The binder, an antibody Fv, covered a helix of a protein adenylyltransferase together with the loops and short strand beside it. The helix offered a patch of hydrophobic side chains, and the loops were rich in acidic ones. All structures and outcomes described here were computed rather than measured, and real binding may differ.

Target sequence: MNDRIEIAKKFAKTIKSDDIKLIMLFGSVARGEDTEESDIDILIVSPNADDLRYKINRIAVDIILEKDEVISPHLMTEEHFNKTKNNPFLTNVLNEGVVIG

Starting design: VH: QVQLVQSGAEVKKPGASVKVSCKASGYTSNPNSINWMRQAPGQGLEWMGWILHFLDIETYADKFQGRVTFTLDTSISTAYMELSRLRSDDTAVYYCARSLLKKRRGAPEKWGQGTLVTVSS VL: DVVMTQSPLSLPVTLGQPASISCRSSQSLLGDLGNNKLHWYLQKPGQSPQLLIYLASNRDWGVPDRFSGSGSGTDFTLKISRVEAEDVGVYYCMQSLHLPVTFGQGTKLEIK

Binder residues are labelled HC (heavy chain) or LC (light chain), and unlabelled residues belong to the target. Numbering is sequential along each chain. At the start, CDR-H2 lay against Tyr54, Asn57, Arg58, Val70 and Pro73, while the LC contacted Leu65 through Asp68. Each variant was compared with the reference, the best design up to that point.

## Variant 1: HC P31K

HC P31K was predicted to be beneficial. In CDR-H1, the proline had rested against Val70, whereas the lysine formed a salt bridge with Asp39, suggesting that a long, positive side chain suited this acidic loop. HC Glu58 also gained a backbone hydrogen bond to Arg58. This variant became the reference.

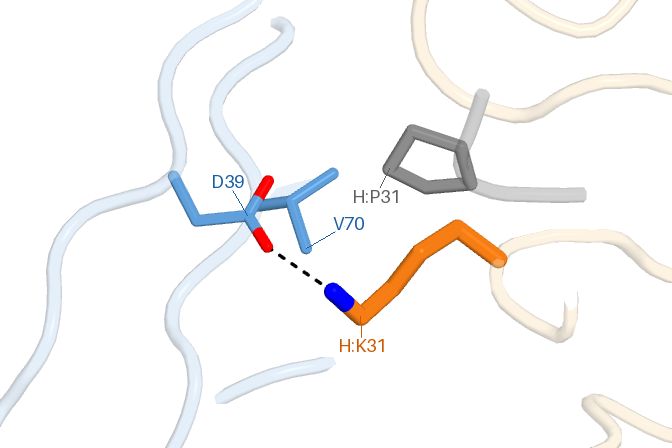
HC P31K near Asp39 and Val70, with the old side chain gray, the new one orange and target residues blue. These views use one predicted model apiece and draw its polar contacts as dashes; a bond that most other predictions lack is treated as absent in the text.

## Variant 2: LC K37H

The prediction for LC K37H pointed to a loss in affinity. This CDR-L1 position exchanged its salt bridge with Asp68 for a hydrogen bond. Histidine, shorter and mostly uncharged, was probably a poorer partner for the carboxylate.

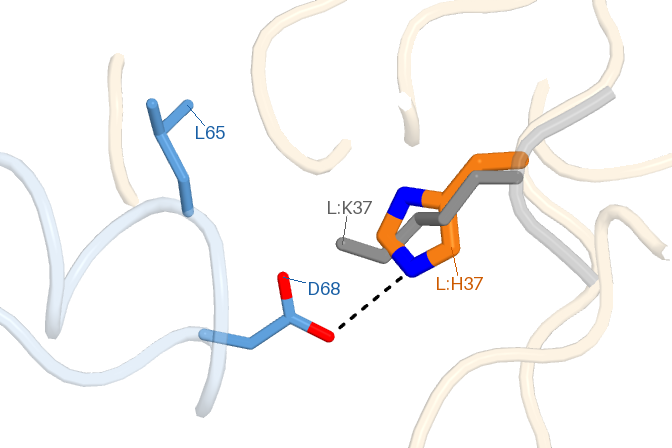
LC K37H near Leu65 and Asp68.

## Variant 3: HC L52I

When placed in the reference, HC L52I greatly improved predicted binding and was carried forward. Both isomers touched Val61 from CDR-H2, so that contact alone did not explain the gain. The β-branched isoleucine may have seated the binder differently: HC Arg105 gained a salt bridge with Asp68, which LC Leu33 released, and LC Asp32 formed a backbone hydrogen bond with Glu66 despite their like charges.

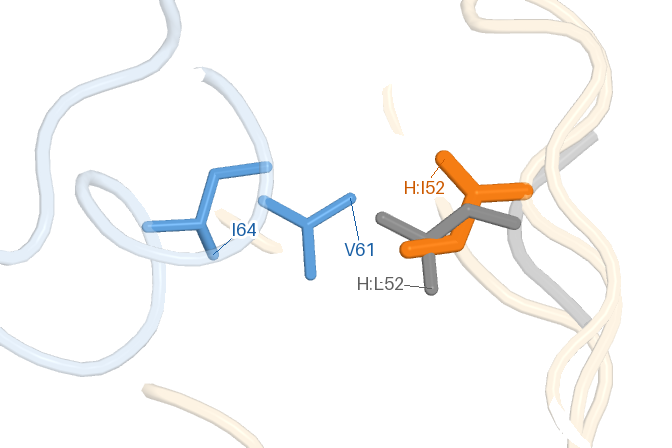
HC L52I beside Val61 and Ile64.

## Variant 4: HC I57Q and HC K102N

As a result of HC I57Q and HC K102N, predicted affinity decreased. The glutamine preserved the helix contacts and added a hydrogen bond to Arg58. The asparagine, in CDR-H3, gave up the lysine's salt bridge with Glu69 and most of its packing against Glu37 and Val70. Lost charge pairing was a plausible cause, although neither substitution was tested alone.

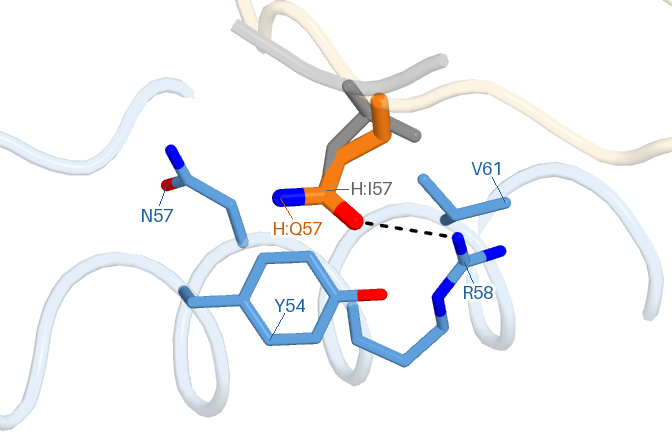
HC I57Q among Tyr54, Asn57, Arg58 and Val61.

## Variant 5: HC I57Y

The computed verdict on HC I57Y was strongly detrimental. Isoleucine had fitted against Tyr54, Asn57, Arg58 and Val61. Tyrosine hydrogen-bonded to Arg58 but lost Asn57, perhaps because its ring matched the helix surface poorly.

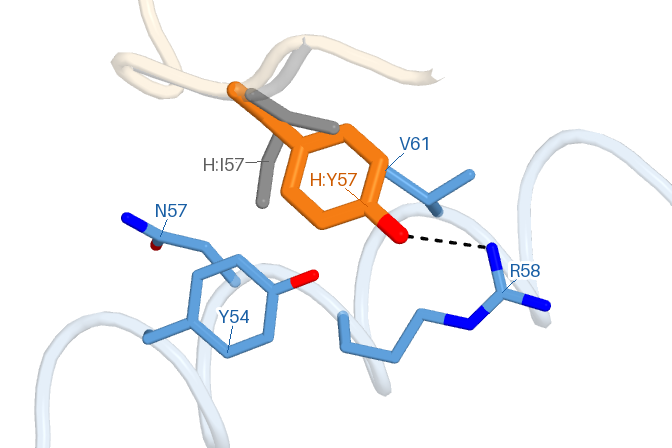
HC I57Y among Tyr54, Asn57, Arg58 and Val61.

## Variant 6: HC E58T and LC K37R

HC E58T with LC K37R read as a large loss in predicted affinity. HC position 58, in CDR-H2, had no stable target contact with either side chain. The arginine kept the lysine's bonds to Asp68 and the Leu65 backbone and added one to the Glu66 backbone, so the contacts left the loss unexplained.

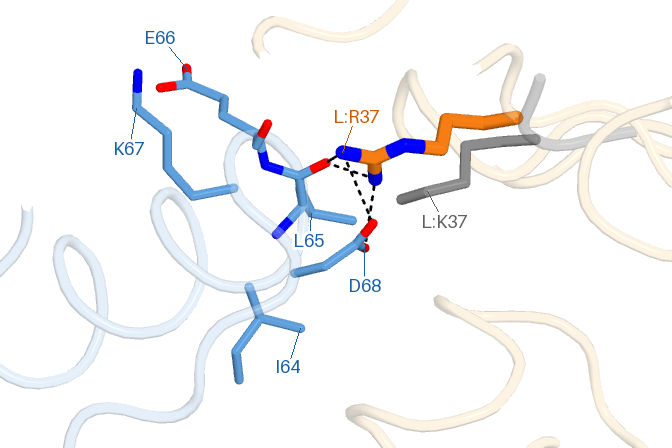
LC K37R beside Ile64 through Asp68.

## Variant 7: HC T59Q

Introduced into the reference, HC T59Q left modelled binding about where it was and was not retained. The threonine's hydrogen bond from CDR-H2 to Arg58 gave way to glancing contacts, and HC Ile52 lost its packing against Val61. The hydrogen bond therefore appeared dispensable.

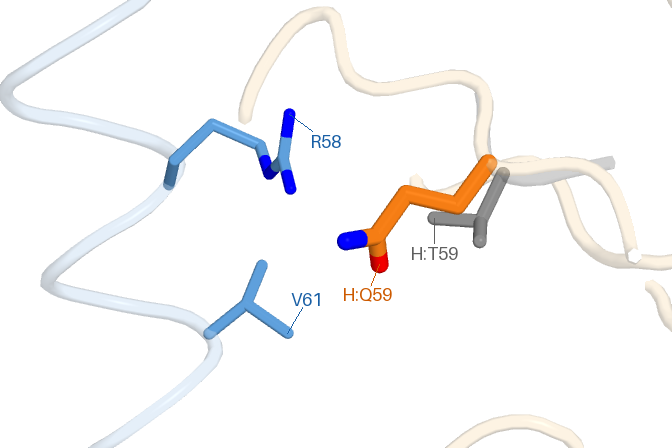
HC T59Q near Arg58 and Val61.

## Variant 8: HC K103N

After HC K103N, predicted affinity held. Both side chains only grazed Glu37 from CDR-H3, and the salt bridge between HC Arg105 and Asp68 disappeared without evident cost.

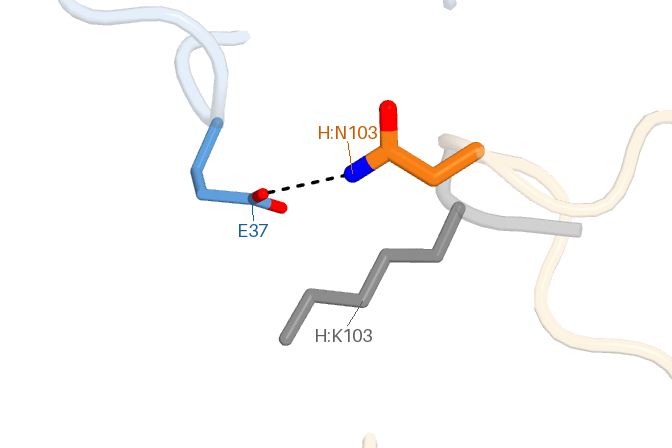
HC K103N near Glu37.

## Variant 9: LC G31S

LC G31S was computed to be inconsequential. The CDR-L1 glycine had brushed Glu66, and serine made similarly faint contact with Leu65, Glu66 and Asp68. HC Arg105 switched acidic partners, from Asp68 to Glu36.

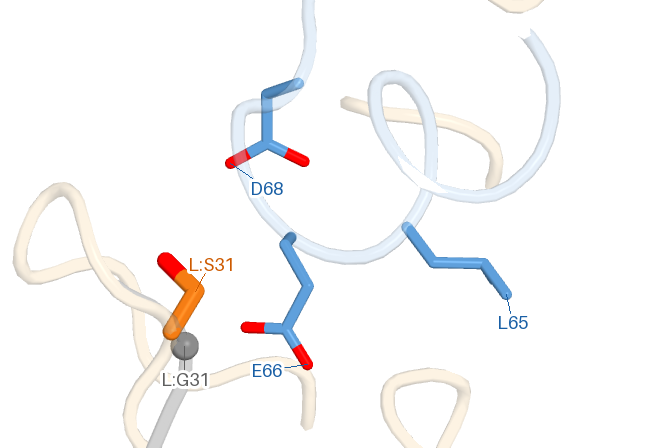
LC G31S near Leu65, Glu66 and Asp68.

## Variant 10: LC D32S

For LC D32S, the prediction suggested no real difference. Serine still hydrogen-bonded to the Glu66 backbone, and LC Leu33 regained Asp68. Removing the aspartate ended both a salt bridge with Lys67 and a close approach to the like-charged Glu66, effects that may have cancelled.

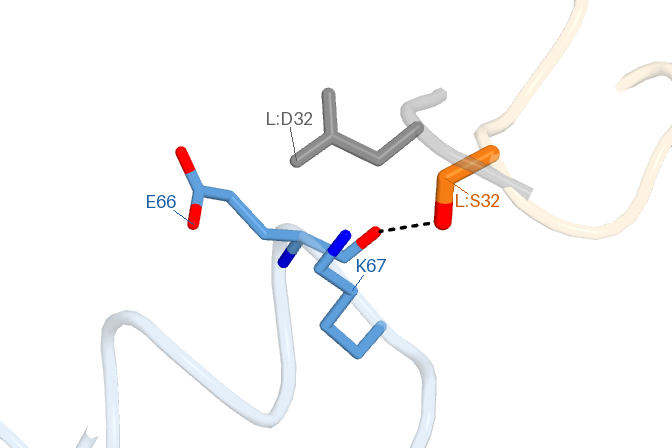
LC D32S beside Glu66 and Lys67.

## Variant 11: HC L101N and LC N35R

Placed together in the reference, HC L101N and LC N35R shifted predicted binding unfavorably. In CDR-L1, the arginine turned a marginal contact with Asp68 into a salt bridge, while HC Arg105 lost its own. In CDR-H3, asparagine still met Ile64 but set a polar amide against a hydrophobic side chain. Either change could have been responsible.

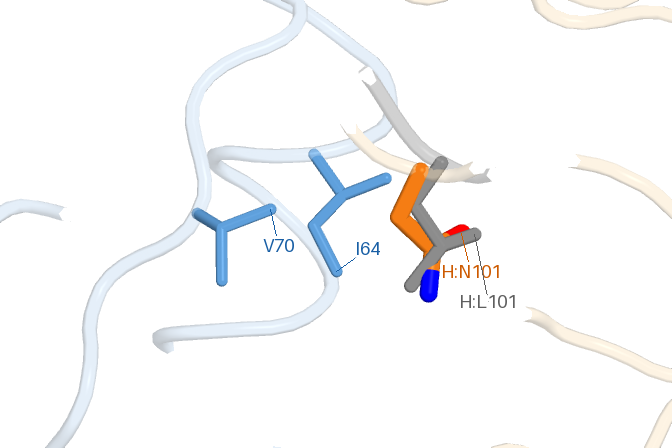
HC L101N near Ile64 and Val70.

## Variant 12: HC K103R

With HC K103R, expected affinity stayed level, and the reference was unchanged. Arginine lay against Glu37 and formed a salt bridge where lysine had scarcely reached. Such a pair may only just repay the cost of shedding water.

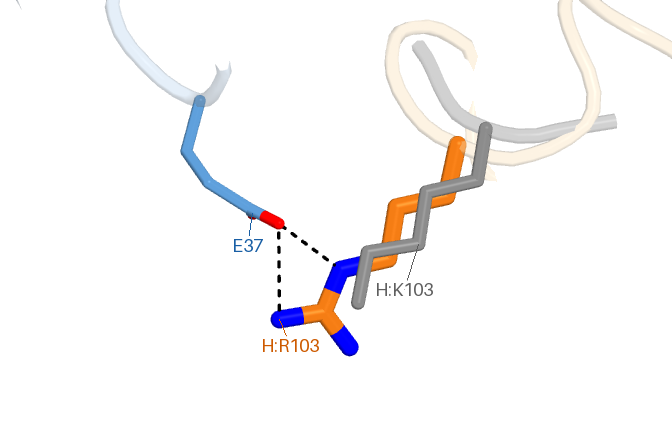
HC K103R beside Glu37.

## Variant 13: HC E58W

HC E58W was predicted to be detrimental. Neither residue engaged the target steadily. Elsewhere, LC Lys37 settled against Asp68 as HC Arg105 lost its bridge there, but neither change clearly explained the result. An indirect effect on CDR-H2 was possible.

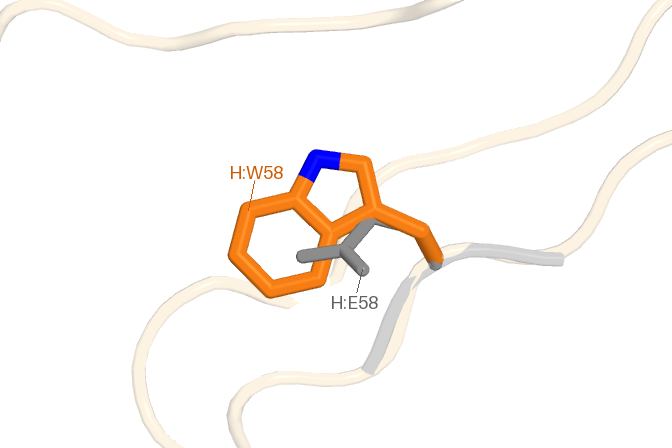
HC E58W, with no target residue close enough to be drawn.

## Variant 14: LC L33M and LC S96L

The prediction for LC L33M with LC S96L indicated a gain in affinity, and both entered the reference. The longer, flexible methionine kept the leucine's contact with Lys67 and extended to Asp3, while LC position 96, in CDR-L3, only skimmed Leu65 before and after. HC Lys103 gained packing against Glu37, and HC Arg105 lost its Asp68 bridge. Neither substitution could be credited individually.

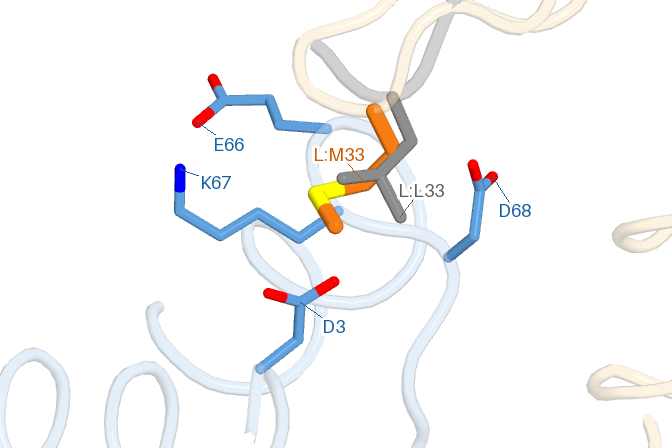
LC L33M near Asp3, Glu66, Lys67 and Asp68.

## Variant 15: HC L55E

In the new reference, HC L55E sharply weakened modelled binding. The CDR-H2 leucine had nestled against Asn57, Ala60 and Pro73, with a backbone hydrogen bond to Asn57. Glutamate lost all of these and lay near the like-charged Asp39. The pose shifted, and although CDR-H3 gained loop contacts, HC Ile57 left Tyr54 and Val61 and HC Leu101 left Ile64. Lost hydrophobic packing and repulsion probably both contributed.

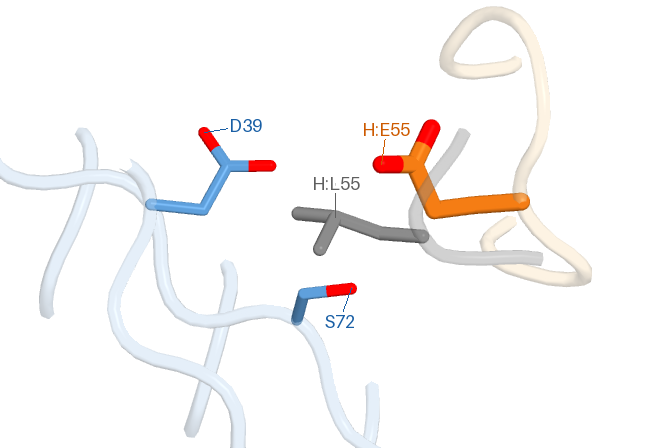
HC L55E near Asp39 and Ser72, with the old binder laid onto the new pose.

## Variant 16: HC I52W

As a result of HC I52W, predicted affinity fell steeply. Tryptophan reached Ile64 as well as Val61, but HC Ile57 lost Val61, and LC Asp32 lost its packing and backbone bond with Glu66. The bulky indole may have pushed other residues off the helix.

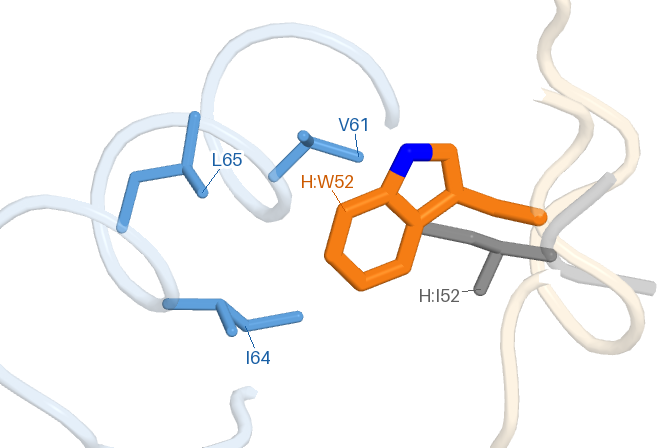
HC I52W beside Val61, Ile64 and Leu65.

## Variant 17: LC D32E

The computed effect of LC D32E was negligible. Glutamate retained the salt bridge with Lys67 and remained near the charge of Glu66, but lost the backbone hydrogen bond. As with serine, the position appeared tolerant.

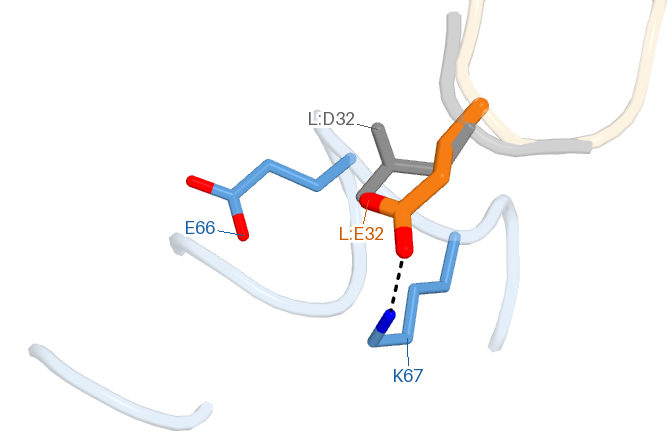
LC D32E beside Glu66 and Lys67.

## Variant 18: HC I57Y

Tested in the updated reference, HC I57Y again read as a loss in predicted affinity. Tyrosine kept Tyr54, Arg58 and Val61 but gave up Asn57, this time without a hydrogen bond to Arg58, supporting the inference that isoleucine fitted better.

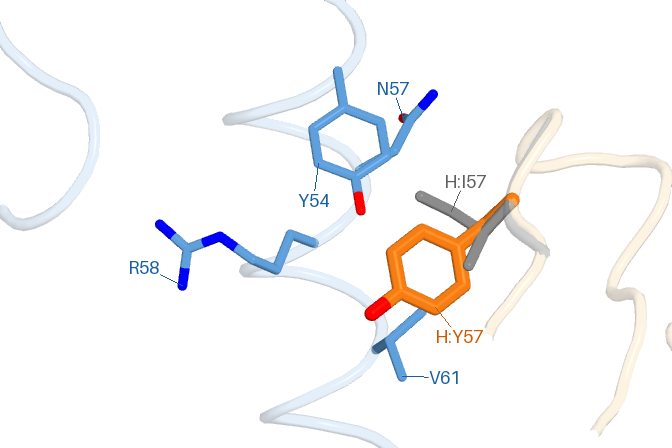
HC I57Y against Tyr54, Asn57, Arg58 and Val61.

## The resulting interface

The best design was variant 14, which combined HC P31K, HC L52I, LC L33M and LC S96L. It was predicted to bind far better than the starting design, and its interface was modelled with confidence.

Final design: VH: QVQLVQSGAEVKKPGASVKVSCKASGYTSNKNSINWMRQAPGQGLEWMGWIIHFLDIETYADKFQGRVTFTLDTSISTAYMELSRLRSDDTAVYYCARSLLKKRRGAPEKWGQGTLVTVSS VL: DVVMTQSPLSLPVTLGQPASISCRSSQSLLGDMGNNKLHWYLQKPGQSPQLLIYLASNRDWGVPDRFSGSGSGTDFTLKISRVEAEDVGVYYCMQLLHLPVTFGQGTKLEIK

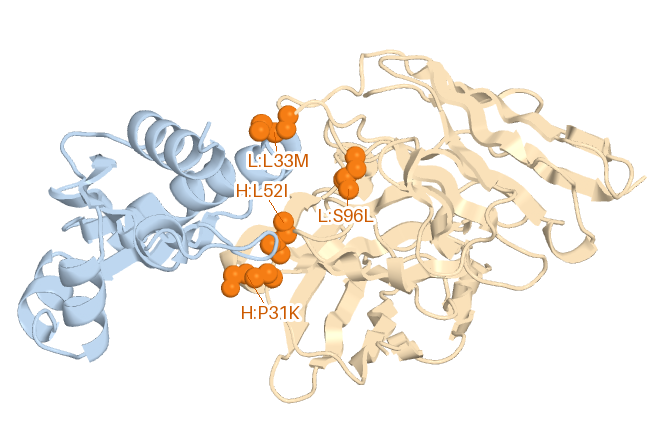
The final complex, with the target pale blue, the binder pale orange and side chains that differ from the start as orange spheres.

The predictions favored medium-sized aliphatic side chains along the target helix: HC Ile52 on Val61, HC Leu55 against Ala60 and Pro73, and HC Ile57 across Tyr54, Asn57, Arg58 and Val61. HC Leu101 on Ile64, HC Phe54 on Val70, and HC Trp50 and LC Leu99 on Leu65 completed this hydrophobic patch. Around it, the predictions favored lysines facing the acidic loops, with HC Lys31 at Asp39, LC Lys37 at Asp68 and, less certainly, HC Lys102 at Glu69. LC Met33 and LC Leu96 were favored as a pair.

Extra polar contacts did not reliably improve predicted binding, and the substitutions tried at HC 59, HC 103, LC 31 and LC 32 mattered little. The predictions argued against large aromatic residues at HC 52, 57 and 58, a negative charge at HC 55, and histidine in place of LC Lys37.